The target was a DUF3261 domain-containing protein from Gammaproteobacteria.

Target sequence: MGEVFMKKMHLILLLLWLAGCQSLTPPPQATVNLGDNIQWRLPALDWVKAPNQRTQQVVAWHGDSRWQLVGELGFDREAMTLTALSGFGTFLFQARFDGQAITVQRSALLPQKADPAHLLADLLLCLMPQQSLEKSLAGEGVEVIDGDATREIVKGGKVIAIIAHQAKGFRFEQQQLGYGFEVTYE

Starting nanobody binder, numbered sequentially along the chain: QVQLVESGGGLVQTGDSLRLSCAASGRTSSIAAMGWFRQAPGKERELVAAIDWSFGEPYYADFAKGRFTISRDNAKNMLYLRMSSLKPEDTAVYYCAASTRVRGYISESSYKYWGQGTQVTVSS

Structure prediction before any mutation:
Amino acid sequence: MGEVFMKKMHLILLLLWLAGCQSLTPPPQATVNLGDNIQWRLPALDWVKAPNQRTQQVVAWHGDSRWQLVGELGFDREAMTLTALSGFGTFLFQARFDGQAITVQRSALLPQKADPAHLLADLLLCLMPQQSLEKSLAGEGVEVIDGDATREIVKGGKVIAIIAHQAKGFRFEQQQLGYGFEVTYE
Amino acid sequence: QVQLVESGGGLVQTGDSLRLSCAASGRTSSIAAMGWFRQAPGKERELVAAIDWSFGEPYYADFAKGRFTISRDNAKNMLYLRMSSLKPEDTAVYYCAASTRVRGYISESSYKYWGQGTQVTVSS
């Protein structure tokens, strides 16, 4: 059973490799829904000035559910990669945005409803310079309002998300989709 | 503040099974992991098993593998330890502990909150 399946998978992959020369269209630009009919086409990583890597503790919530994990976040002008580990160091997921597409690898430990691609997009909302972020959202009627310690993502006077900066991290609250997370840098 | 109360200890015979329970109360939303530790007379306290609160991932000390099962009920804020095939060497005070730190769950120093302990005695 498994060996027949593996041989069929190899043949399918070979045929796809040969047929891949006929598919010359690039993959579609990664898009995430921010609520309130906002479809955000994720911008390329040209805004990154220098490579950055950090280890961060993440507490996430949705409704009454809460999760705690360790995130290894790395990014440069070519890619942003978030690798999430349990408190025991066991792999939970990896999400990579290459400036065009998001790829996700997930373990069986991660709940099916979890969406690593969306979390990676939310990190872009937190990390991008104000002007670059607002430009990427201009077609959706979204404004980015940066204060001394906060960032608000706003459409039509309605607050979509709030980012509160902290001494060693930040807190993200999605007001329309009803979830959030808090990052503490190590 | 997190308060932990163990129950279920007692006197049993070699080969018996026993289930320990730990009720967590207070600021339980901050719990990242819970664990069971034990201390036999004249010995240092040692990890028995721990569980990641977010994902339910268990960890067992070598002596516990195959005989003990750690589990949790997030809705009720309960931690359990089912111990089977008990031996006199398992005689100890068993402690429930909780960590608010995201990692280091196998290290006693990562656990900030502790229960009072429950005695388990296994007779020959």
């Amino acid at each position: 059973m498994g060996e027949v399946f593996m041989k069929k998978m190899h043949l399918i992959l070979l045929l796809l490799w040969l047929a891949g020369c006929q598919s010359l269209t690039p993959p579609p630009q990664a898009t995430v829904n921010l609520g309130d009919n906002i479809q955000w086409r994720l911008p390329a990583l040209d805004w990154v000035k220098a490579p950055n890597q950090r280890t961060q503790q993440v507490v996430a919530w949705h409704g009454d559910s809460r999760w705690q994990l360790v995130g290894e976040l790395g990014f440069d002008r070519e890619a942003m990669t978030l690798t999430a580990l349990s408190g025991f160091g066991t792999f939970l997921f990896q999400a990579r945005f290459d400036g065009q597409a998001i790829t996700v690898q997930r373990s069986a430990l991660l709940p099916q409803k979890a969406d690593p691609a969306h979390l990676l997009a939310d990190l872009l909302l937190c990390l991008m310079p104000q002007q670059s972020l607002e430009k990427s959202l201009a077609g959706e009627g979204v404004e980015v309002i940066d204060g001394d310690a906060t960032r608000e993502i706003v459409k039509g006077g309605k607050v979509i998300a709030i980012i509160a900066h902290q001494a060693k991290g930040f807190r993200f609250e999605q007001q329309q989709l009803g979830y959030g997370f808090e990052v503490t840098y190590e | 503040q997190v308060q932990l109360v163990e129950s279920g200890g007692g006197l049993v015979q070699t080969g018996d099974s026993l289930r320990l329970s730990c009720a967590a109360s207070g600021r339980t939303s901050s719990i990242a992991a819970m664990g069971w530790f034990r201390q036999a007379p004249g010995k240092e306290r040692e990890l028995v098993a721990a569980i990641d609160w977010s994902f339910g991932e268990p960890y067992y000390a070598d002596f516990a593998k195959g005989r003990f099962t750690i589990s949790r009920d997030n809705a009720k804020n309960m931690l359990y330890l089912r111990m089977s095939s008990l031996k006199p060497e398992d005689t100890a005070v068993y402690y429930c502990a909780a960590s608010t730190r995201v990692r280091g769950y196998i290290s006693e120093s990562s656990y900030k909150y502790w229960g009072q302990g429950t005695q388990v005695t296994v007779s020959s």

All structures were computed models, and the binding outcomes drawn from them were predictions rather than measurements.

Trial 1 introduced p.Ile106Arg in the binder's CDR3, where the isoleucine had rested against target Phe88. The change was predicted to stabilize the complex and was carried forward. Arg106 made no steady target contact, while binder Phe55 gained one with target Ser86. Hydrophobic packing from position 106 therefore seemed dispensable, although the contacts did not clearly explain the gain.

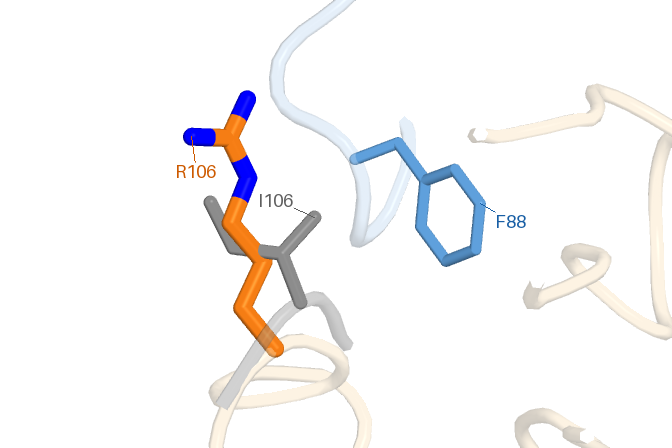
The p.Ile106Arg change beside target Phe88, with the old side chain in gray, the new one in orange and the target in blue. Throughout, dashed lines are the polar contacts of just the one model drawn; a bond that most other predictions lack is treated as absent in the text.

Trial 2 combined p.Ile51Thr/p.Val102Ser/p.Tyr105Ile. Binder Ile51 in CDR2 had grazed target Phe88; in CDR3, Tyr105 had packed against the same ring, and Val102 against target Gln57, Gln68, Leu69 and Val70. The variant greatly underperformed the best design so far in silico. No reliable pose emerged. Losing valine's nonpolar contact with the target strands was a plausible cause, but was not tested alone.

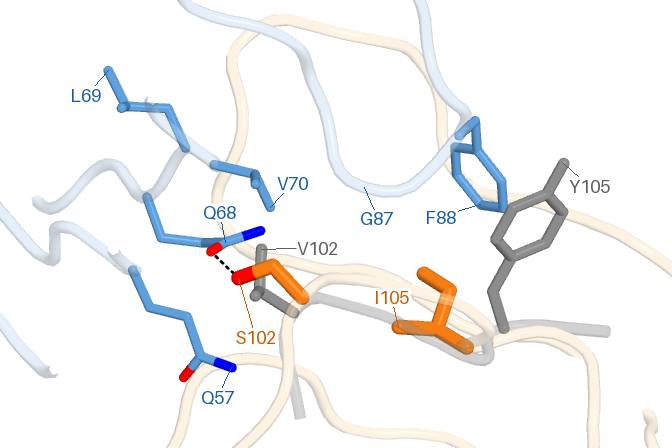
The p.Val102Ser/p.Tyr105Ile changes with target Gln57, Gln68, Leu69, Val70, Gly87 and Phe88.

Trial 3 tested p.Ile51Met, at the CDR2 position that lightly touched target Phe88. Predicted stability was essentially unchanged, and isoleucine was retained. Methionine likewise only brushed the ring, while contacts elsewhere were both gained and lost. This peripheral position apparently tolerated another hydrophobic side chain of similar size.

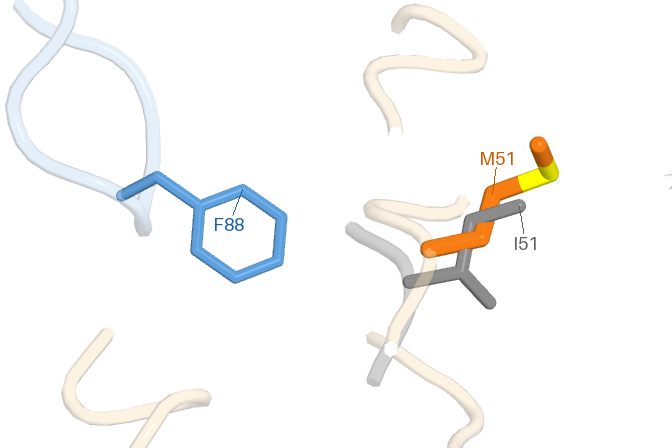
The p.Ile51Met change near target Phe88.

In trial 4, p.Arg103His replaced a CDR3 arginine that lay against target Val70 and formed a salt bridge with target Glu186. It was predicted to destabilize the complex severely and was dropped. His103 held no steady target contact, and binder Val102 lost target Gln57 and Leu69. Histidine, shorter and mostly uncharged, probably could not sustain the ion pair that helped seat this loop.

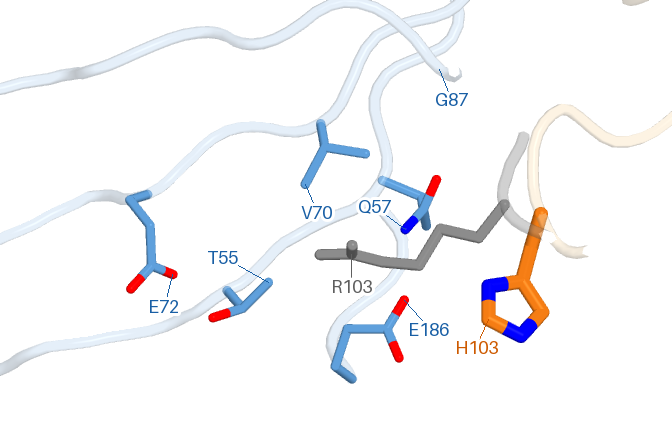
The p.Arg103His change with target Thr55, Gln57, Val70, Glu72, Gly87 and Glu186.

Trial 5 applied p.Ser29Asp/p.Asp52Leu/p.Phe55Ile/p.Glu57Ser. Binder Ser29 in CDR1 had skimmed target Arg66 and Gln68. In CDR2, Asp52 had contacted target Phe88, Phe55 had nestled among target Trp67, Leu69, Ser86, Leu92 and Pro111, and Glu57 had hydrogen-bonded to target Ser86 and Thr90. In silico, the combination underperformed by a wide margin. The binder adopted another pose, with its Leu52 on target Leu85, its Ile55 on target Glu72, Thr83 and Leu85, and its Ser57 hydrogen-bonded to target Gln53 and Glu72. Altering several CDR2 anchors together probably undermined the original fit.

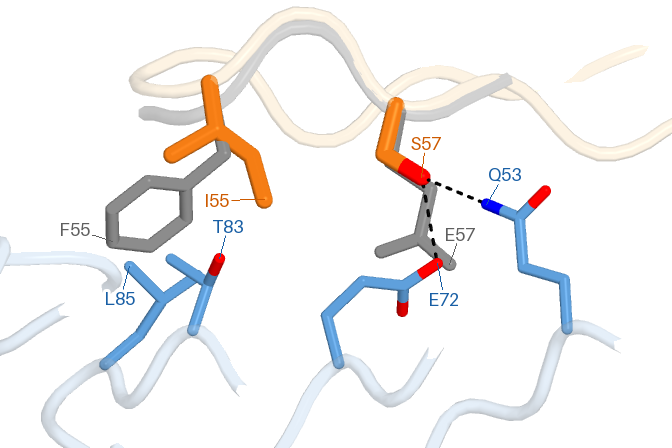
The p.Phe55Ile/p.Glu57Ser changes with target Gln53, Glu72, Thr83 and Leu85, the old binder overlaid on the new pose.

Trial 6 comprised p.Ser30Ala/p.Glu57Trp/p.Val102Met. Binder Ser30 in CDR1 had made a backbone hydrogen bond to target Gln68, binder Glu57 had bonded to target Ser86 and Thr90, and binder Val102 had lain on the target strands. Strong destabilization of the complex was predicted. In the binder, Ala30 kept the backbone bond and Met102 kept valine's partners while adding target Gly87. Binder Trp57 touched target Thr90 and Leu109 without the former hydrogen bonds, a likely but unisolated contributor to the decline.

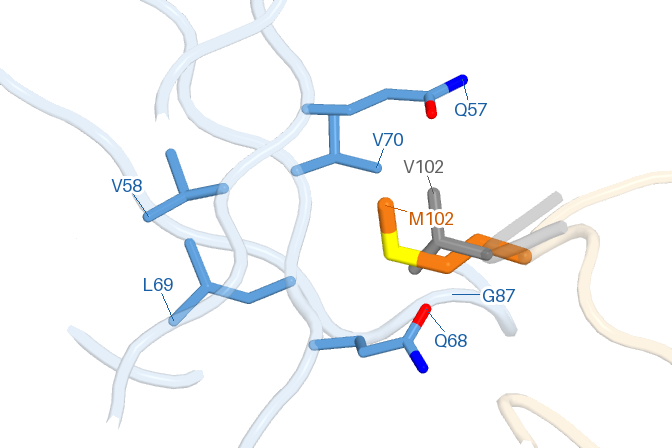
The p.Val102Met change with target Gln57, Val58, Gln68, Leu69, Val70 and Gly87.

Trial 7 examined p.Ile51Trp/p.Ser54Thr/p.Phe55Met/p.Val102Leu. Binder Ser54 in CDR2 had sat against target Trp67 and hydrogen-bonded to the backbone of target Gln68. Binder Ile51, Phe55 and Val102 had respectively grazed target Phe88, occupied the hydrophobic patch around target Leu92 and covered the strands. The variant underperformed heavily in silico and could not be placed with confidence. Added bulk or loss of the aromatic ring may have spoiled the fit.

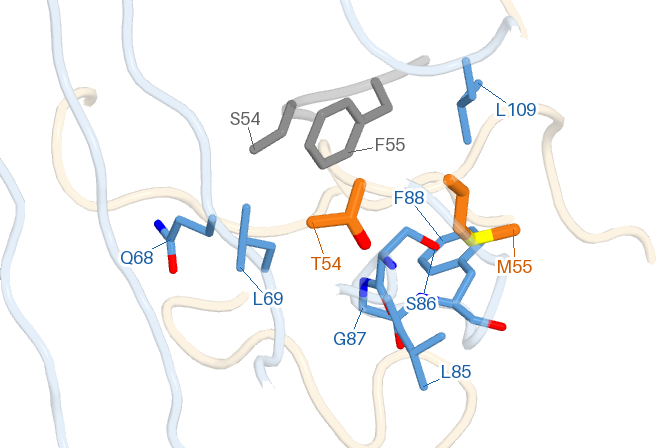
The p.Ser54Thr/p.Phe55Met changes overlaid on the earlier design's pose, near target Gln68, Leu69, Ser86, Phe88 and Leu109.

Trial 8 made the single change p.Ser54Leu, at the serine adjoining target Trp67 and the Gln68 backbone. This was predicted to destabilize the complex greatly. Without a dependable pose, new contacts could not be assigned. Leucine is bulkier and lacks a hydroxyl, suggesting that the site beside the target strand suited a small hydrogen-bonding residue.

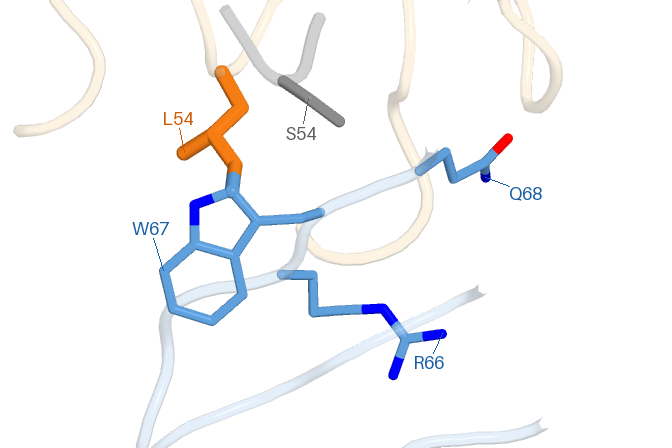
The p.Ser54Leu change with target Arg66, Trp67 and Gln68.

In trial 9, p.Tyr105His exchanged the CDR3 ring that leaned on target Phe88. The variant performed on a par with the best design so far in silico and was not adopted. His105 contacted target Gly87 and Phe88, and binder Gly104 gained a backbone hydrogen bond with target Gly87. Lost contacts with target Gln68, Val70 and Ser86 may have offset these gains.

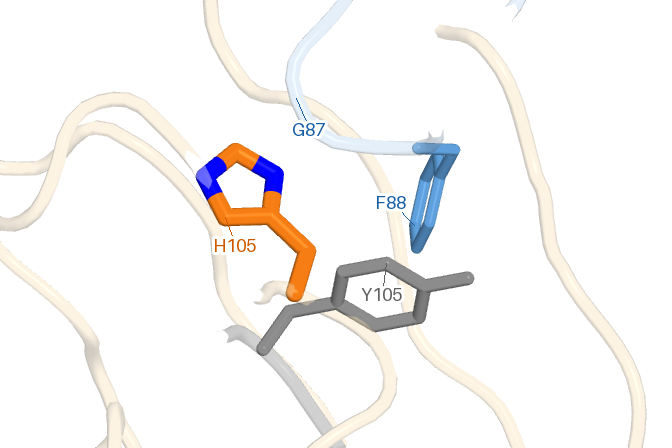
The p.Tyr105His change beside target Gly87 and Phe88.

Trial 10 introduced p.Asp52Glu/p.Glu57Arg/p.Tyr105Phe. All three original residues had touched target Phe88, and binder Glu57 had also bonded to target Ser86 and Thr90. The set underperformed sharply in silico, yielding no trustworthy pose. Arginine at position 57 probably could not replace a carboxylate as an acceptor for the target hydroxyls, although the other changes may have contributed.

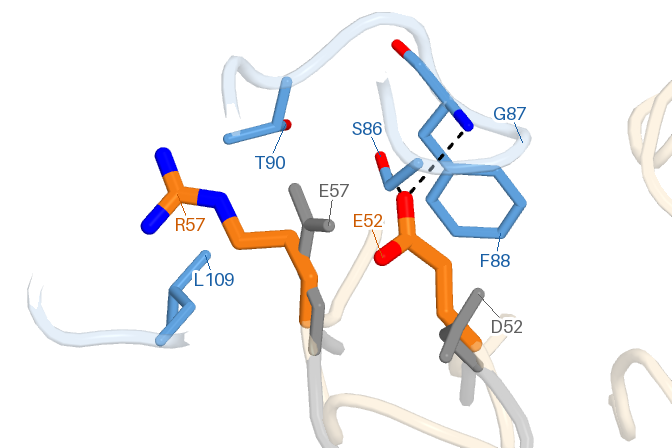
The p.Asp52Glu/p.Glu57Arg changes with target Ser86, Gly87, Phe88, Thr90 and Leu109.

Trial 11 altered consecutive CDR3 residues with p.Tyr105Leu/p.Arg106Ser/p.Ser107Arg. Of these, only Tyr105 had a steady partner, target Phe88. The variant outperformed the best design so far in silico and replaced it. Binder Leu105 packed against target Gly87 and Phe88, and both it and binder Gly104 formed backbone-to-backbone hydrogen bonds with that glycine. Binder Ser106 merely grazed target Phe88, and binder Arg107 had no lasting contact. The backbone pairing may have outweighed lost contacts with target Gln68, Val70 and Ser86, but no single change could be credited.

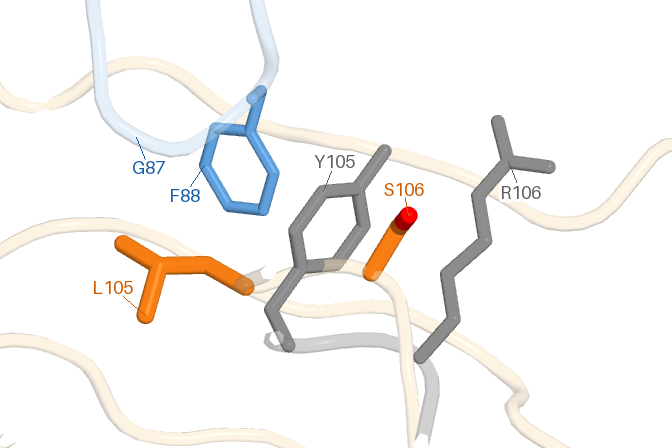
The p.Tyr105Leu/p.Arg106Ser changes beside target Gly87 and Phe88.

Trial 12 tested p.Ile51Pro/p.Phe55Leu/p.Gly104Asp/p.Leu105Thr. Binder Ile51 had brushed target Phe88, binder Phe55 had met target Trp67, Leu92 and Pro111, and the two CDR3 residues had paired with target Gly87. The changes were predicted to destabilize the complex severely, and the pose was uncertain. Introducing proline and removing glycine may have distorted the loops, while leucine may have filled the hydrophobic patch less well.

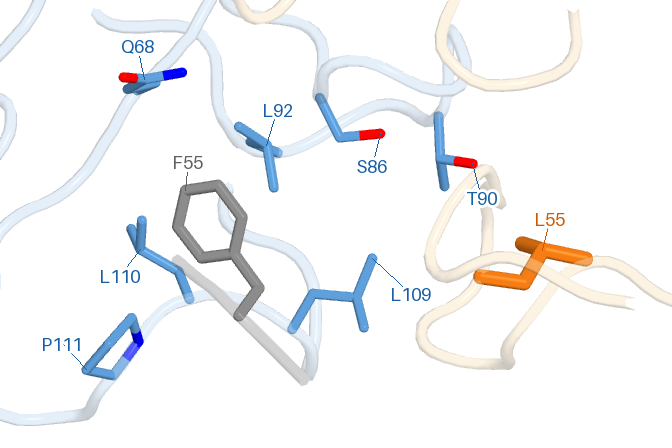
The p.Phe55Leu change overlaid on the earlier design's pose, near target Ser86, Thr90, Leu92, Leu109 and Pro111.

Trial 13 combined p.Ser54Thr/p.Glu57Asp/p.Thr100Val/p.Leu105Ile. Binder Thr100 in CDR3 had skimmed target Gln68. The other binder residues had formed hydrogen bonds: Ser54 to target Gln68, Glu57 to target Ser86 and Thr90, and Leu105 to target Gly87. In silico, the variant greatly underperformed. Binder Thr54 and Asp57 preserved their bonds, but binder Gly104 and Ile105 no longer paired with the backbone of target Gly87, which bonded to binder Asp52 instead. Branching close to the backbone at position 54 or 105 may have been unfavorable.

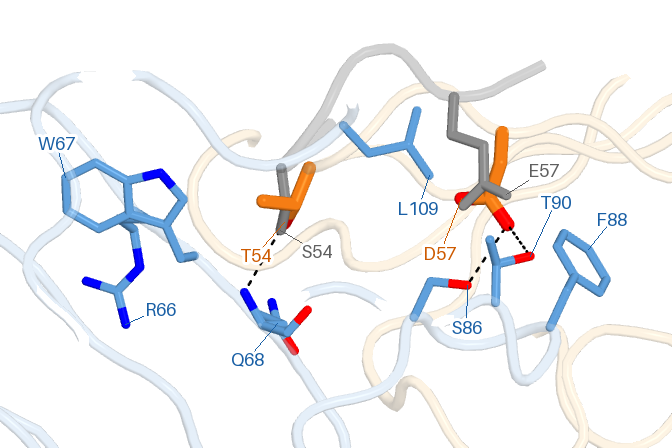
The p.Ser54Thr/p.Glu57Asp changes with target Trp67, Gln68, Ser86, Phe88, Thr90 and Leu109.

In trial 14, p.Phe55Asp replaced the CDR2 ring lying among target Trp67, Leu92 and Pro111. A large destabilization of the complex was predicted. Asp55 found no steady partner. Binder Ala32 and Asp52 gained hydrogen bonds to target Gln68, but binder Ser54 lost its own, and binder Glu57 lost its bond to target Ser86. A short, charged side chain was probably incompatible with this nonpolar patch.

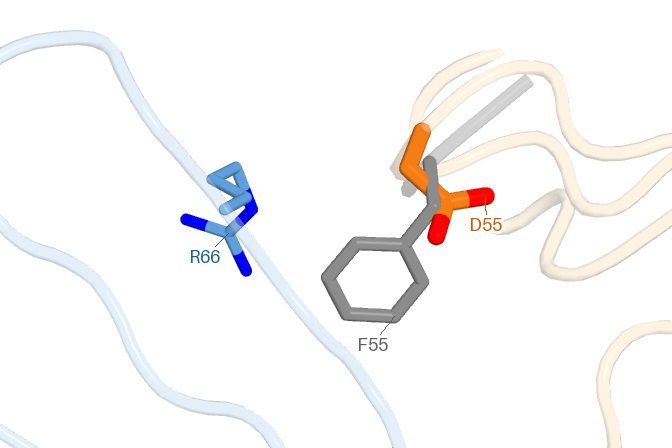
The p.Phe55Asp change near target Arg66, with the old binder overlaid on the new pose.

Trial 15 applied p.Asp52Asn/p.Glu57Asp/p.Pro58Thr/p.Leu105Gly. Binder Asp52, Glu57 and Leu105 had all contacted target Phe88, with Glu57 bonded to target Ser86 and Thr90 and Leu105 to target Gly87; binder Pro58 in CDR2 had no steady partner. The combination was predicted to stabilize the complex and was kept. Binder Asn52 and Asp57 retained their predecessors' contacts, whereas Thr58 and Gly105 only brushed target Phe88. Binder Ala33 now reached that ring, and binder Phe55 regained target Leu69 and Ser86. The smaller side chains or the loss of a negative charge may have let the loops settle closer, but individual contributions were unresolved.

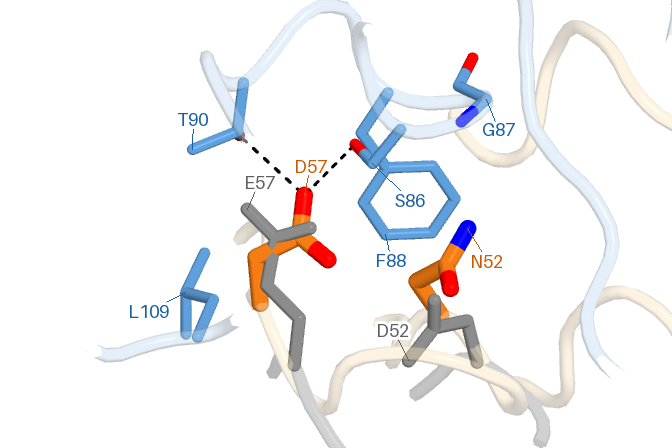
The p.Asp52Asn/p.Glu57Asp changes with target Ser86, Gly87, Phe88, Thr90 and Leu109.

Trial 16 examined p.Ser54Tyr/p.Val102Ile/p.Gly104Lys. Binder Ser54 had engaged target Trp67 and Gln68, binder Val102 had covered target Gln57, Gln68 and Leu69, and binder Gly104 had grazed target Gly87 and Phe88. The variant underperformed the best design so far by a large margin in silico. Binder Tyr54 touched target Trp67 and Pro111 but lacked serine's hydrogen bond. Binder Ile102 traded its strand packing for a backbone bond to target Gln68 and contact with target Gly87, which binder Lys104 scarcely reached. The larger residues probably crowded the interface.

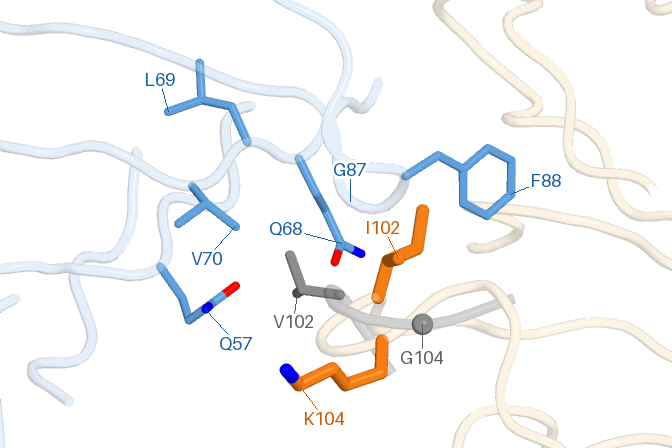
The p.Val102Ile/p.Gly104Lys changes with target Gln57, Gln68, Leu69, Val70, Gly87 and Phe88.

Trial 17 comprised p.Ser30Ala/p.Ile51Leu/p.Phe55His/p.Tyr59Gly. Binder Ser30 had bonded through its backbone to target Gln68; in CDR2, Ile51 and Tyr59 had lightly touched target Phe88, and Phe55 had filled the hydrophobic patch. The changes were predicted to destabilize the complex strongly and were discarded. No reliable pose was obtained. A more polar ring at position 55 was a plausible cause, though not separable from the other changes.

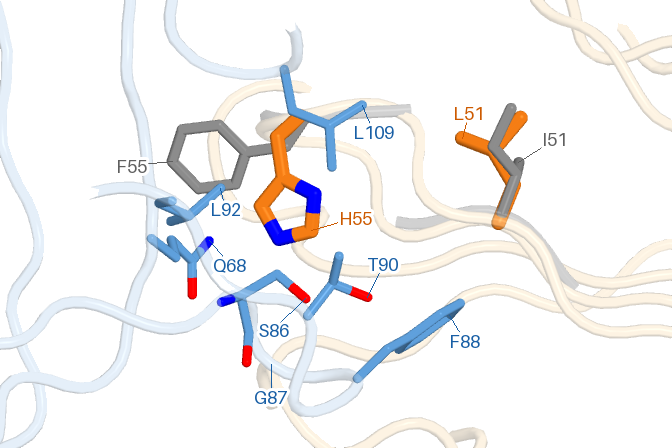
The p.Ile51Leu/p.Phe55His changes overlaid on the earlier design's pose, near target Gln68, Ser86, Phe88, Leu92 and Leu109.

The best design overall came from trial 15 and built on trials 1 and 11, differing from the start by p.Asp52Asn/p.Glu57Asp/p.Pro58Thr/p.Tyr105Gly/p.Ile106Ser/p.Ser107Arg. It greatly outperformed the starting nanobody in silico, and its interface was modeled with confidence.

Final sequence: QVQLVESGGGLVQTGDSLRLSCAASGRTSSIAAMGWFRQAPGKERELVAAINWSFGDTYYADFAKGRFTISRDNAKNMLYLRMSSLKPEDTAVYYCAASTRVRGGSRESSYKYWGQGTQVTVSS

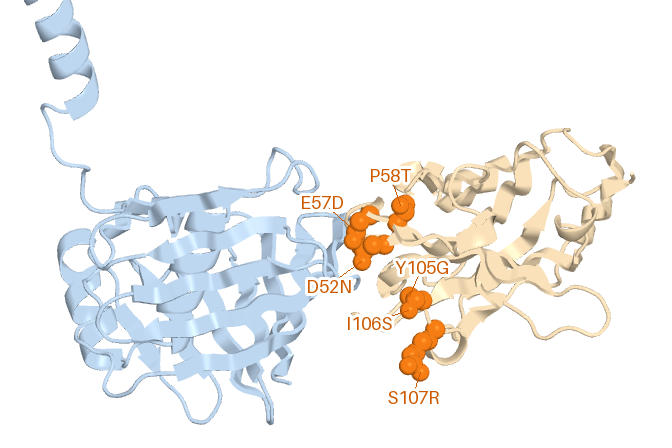
The whole final complex, with the target in pale blue, the binder in pale orange and side chains differing from the start as orange spheres.

The predictions most clearly favored three binder features, each supported by a single change: a hydrophobic ring at position 55 against target Trp67, Leu69, Leu92 and Pro111; a small serine at 54 bonded to the backbone of target Gln68; and a long, positive arginine at 103 paired with target Glu186. Combined changes suggested a preference for a carboxylate at binder position 57, facing target Ser86 and Thr90, a compact valine at 102 and glycine at 104. Backbone bonds from binder Ser30 and Ile31 to target Gln68, and packing of binder Ala33, Ala50 and Asn52 around target Phe88, completed the modeled interface, with no apparent need for large side chains at binder positions 105 and 106. The predictions disfavored added bulk at binder position 54, a negative charge at 55 and loss of the salt bridge at 103 and, less certainly, removal of the acid at 57 or enlargement of residues 102 and 104.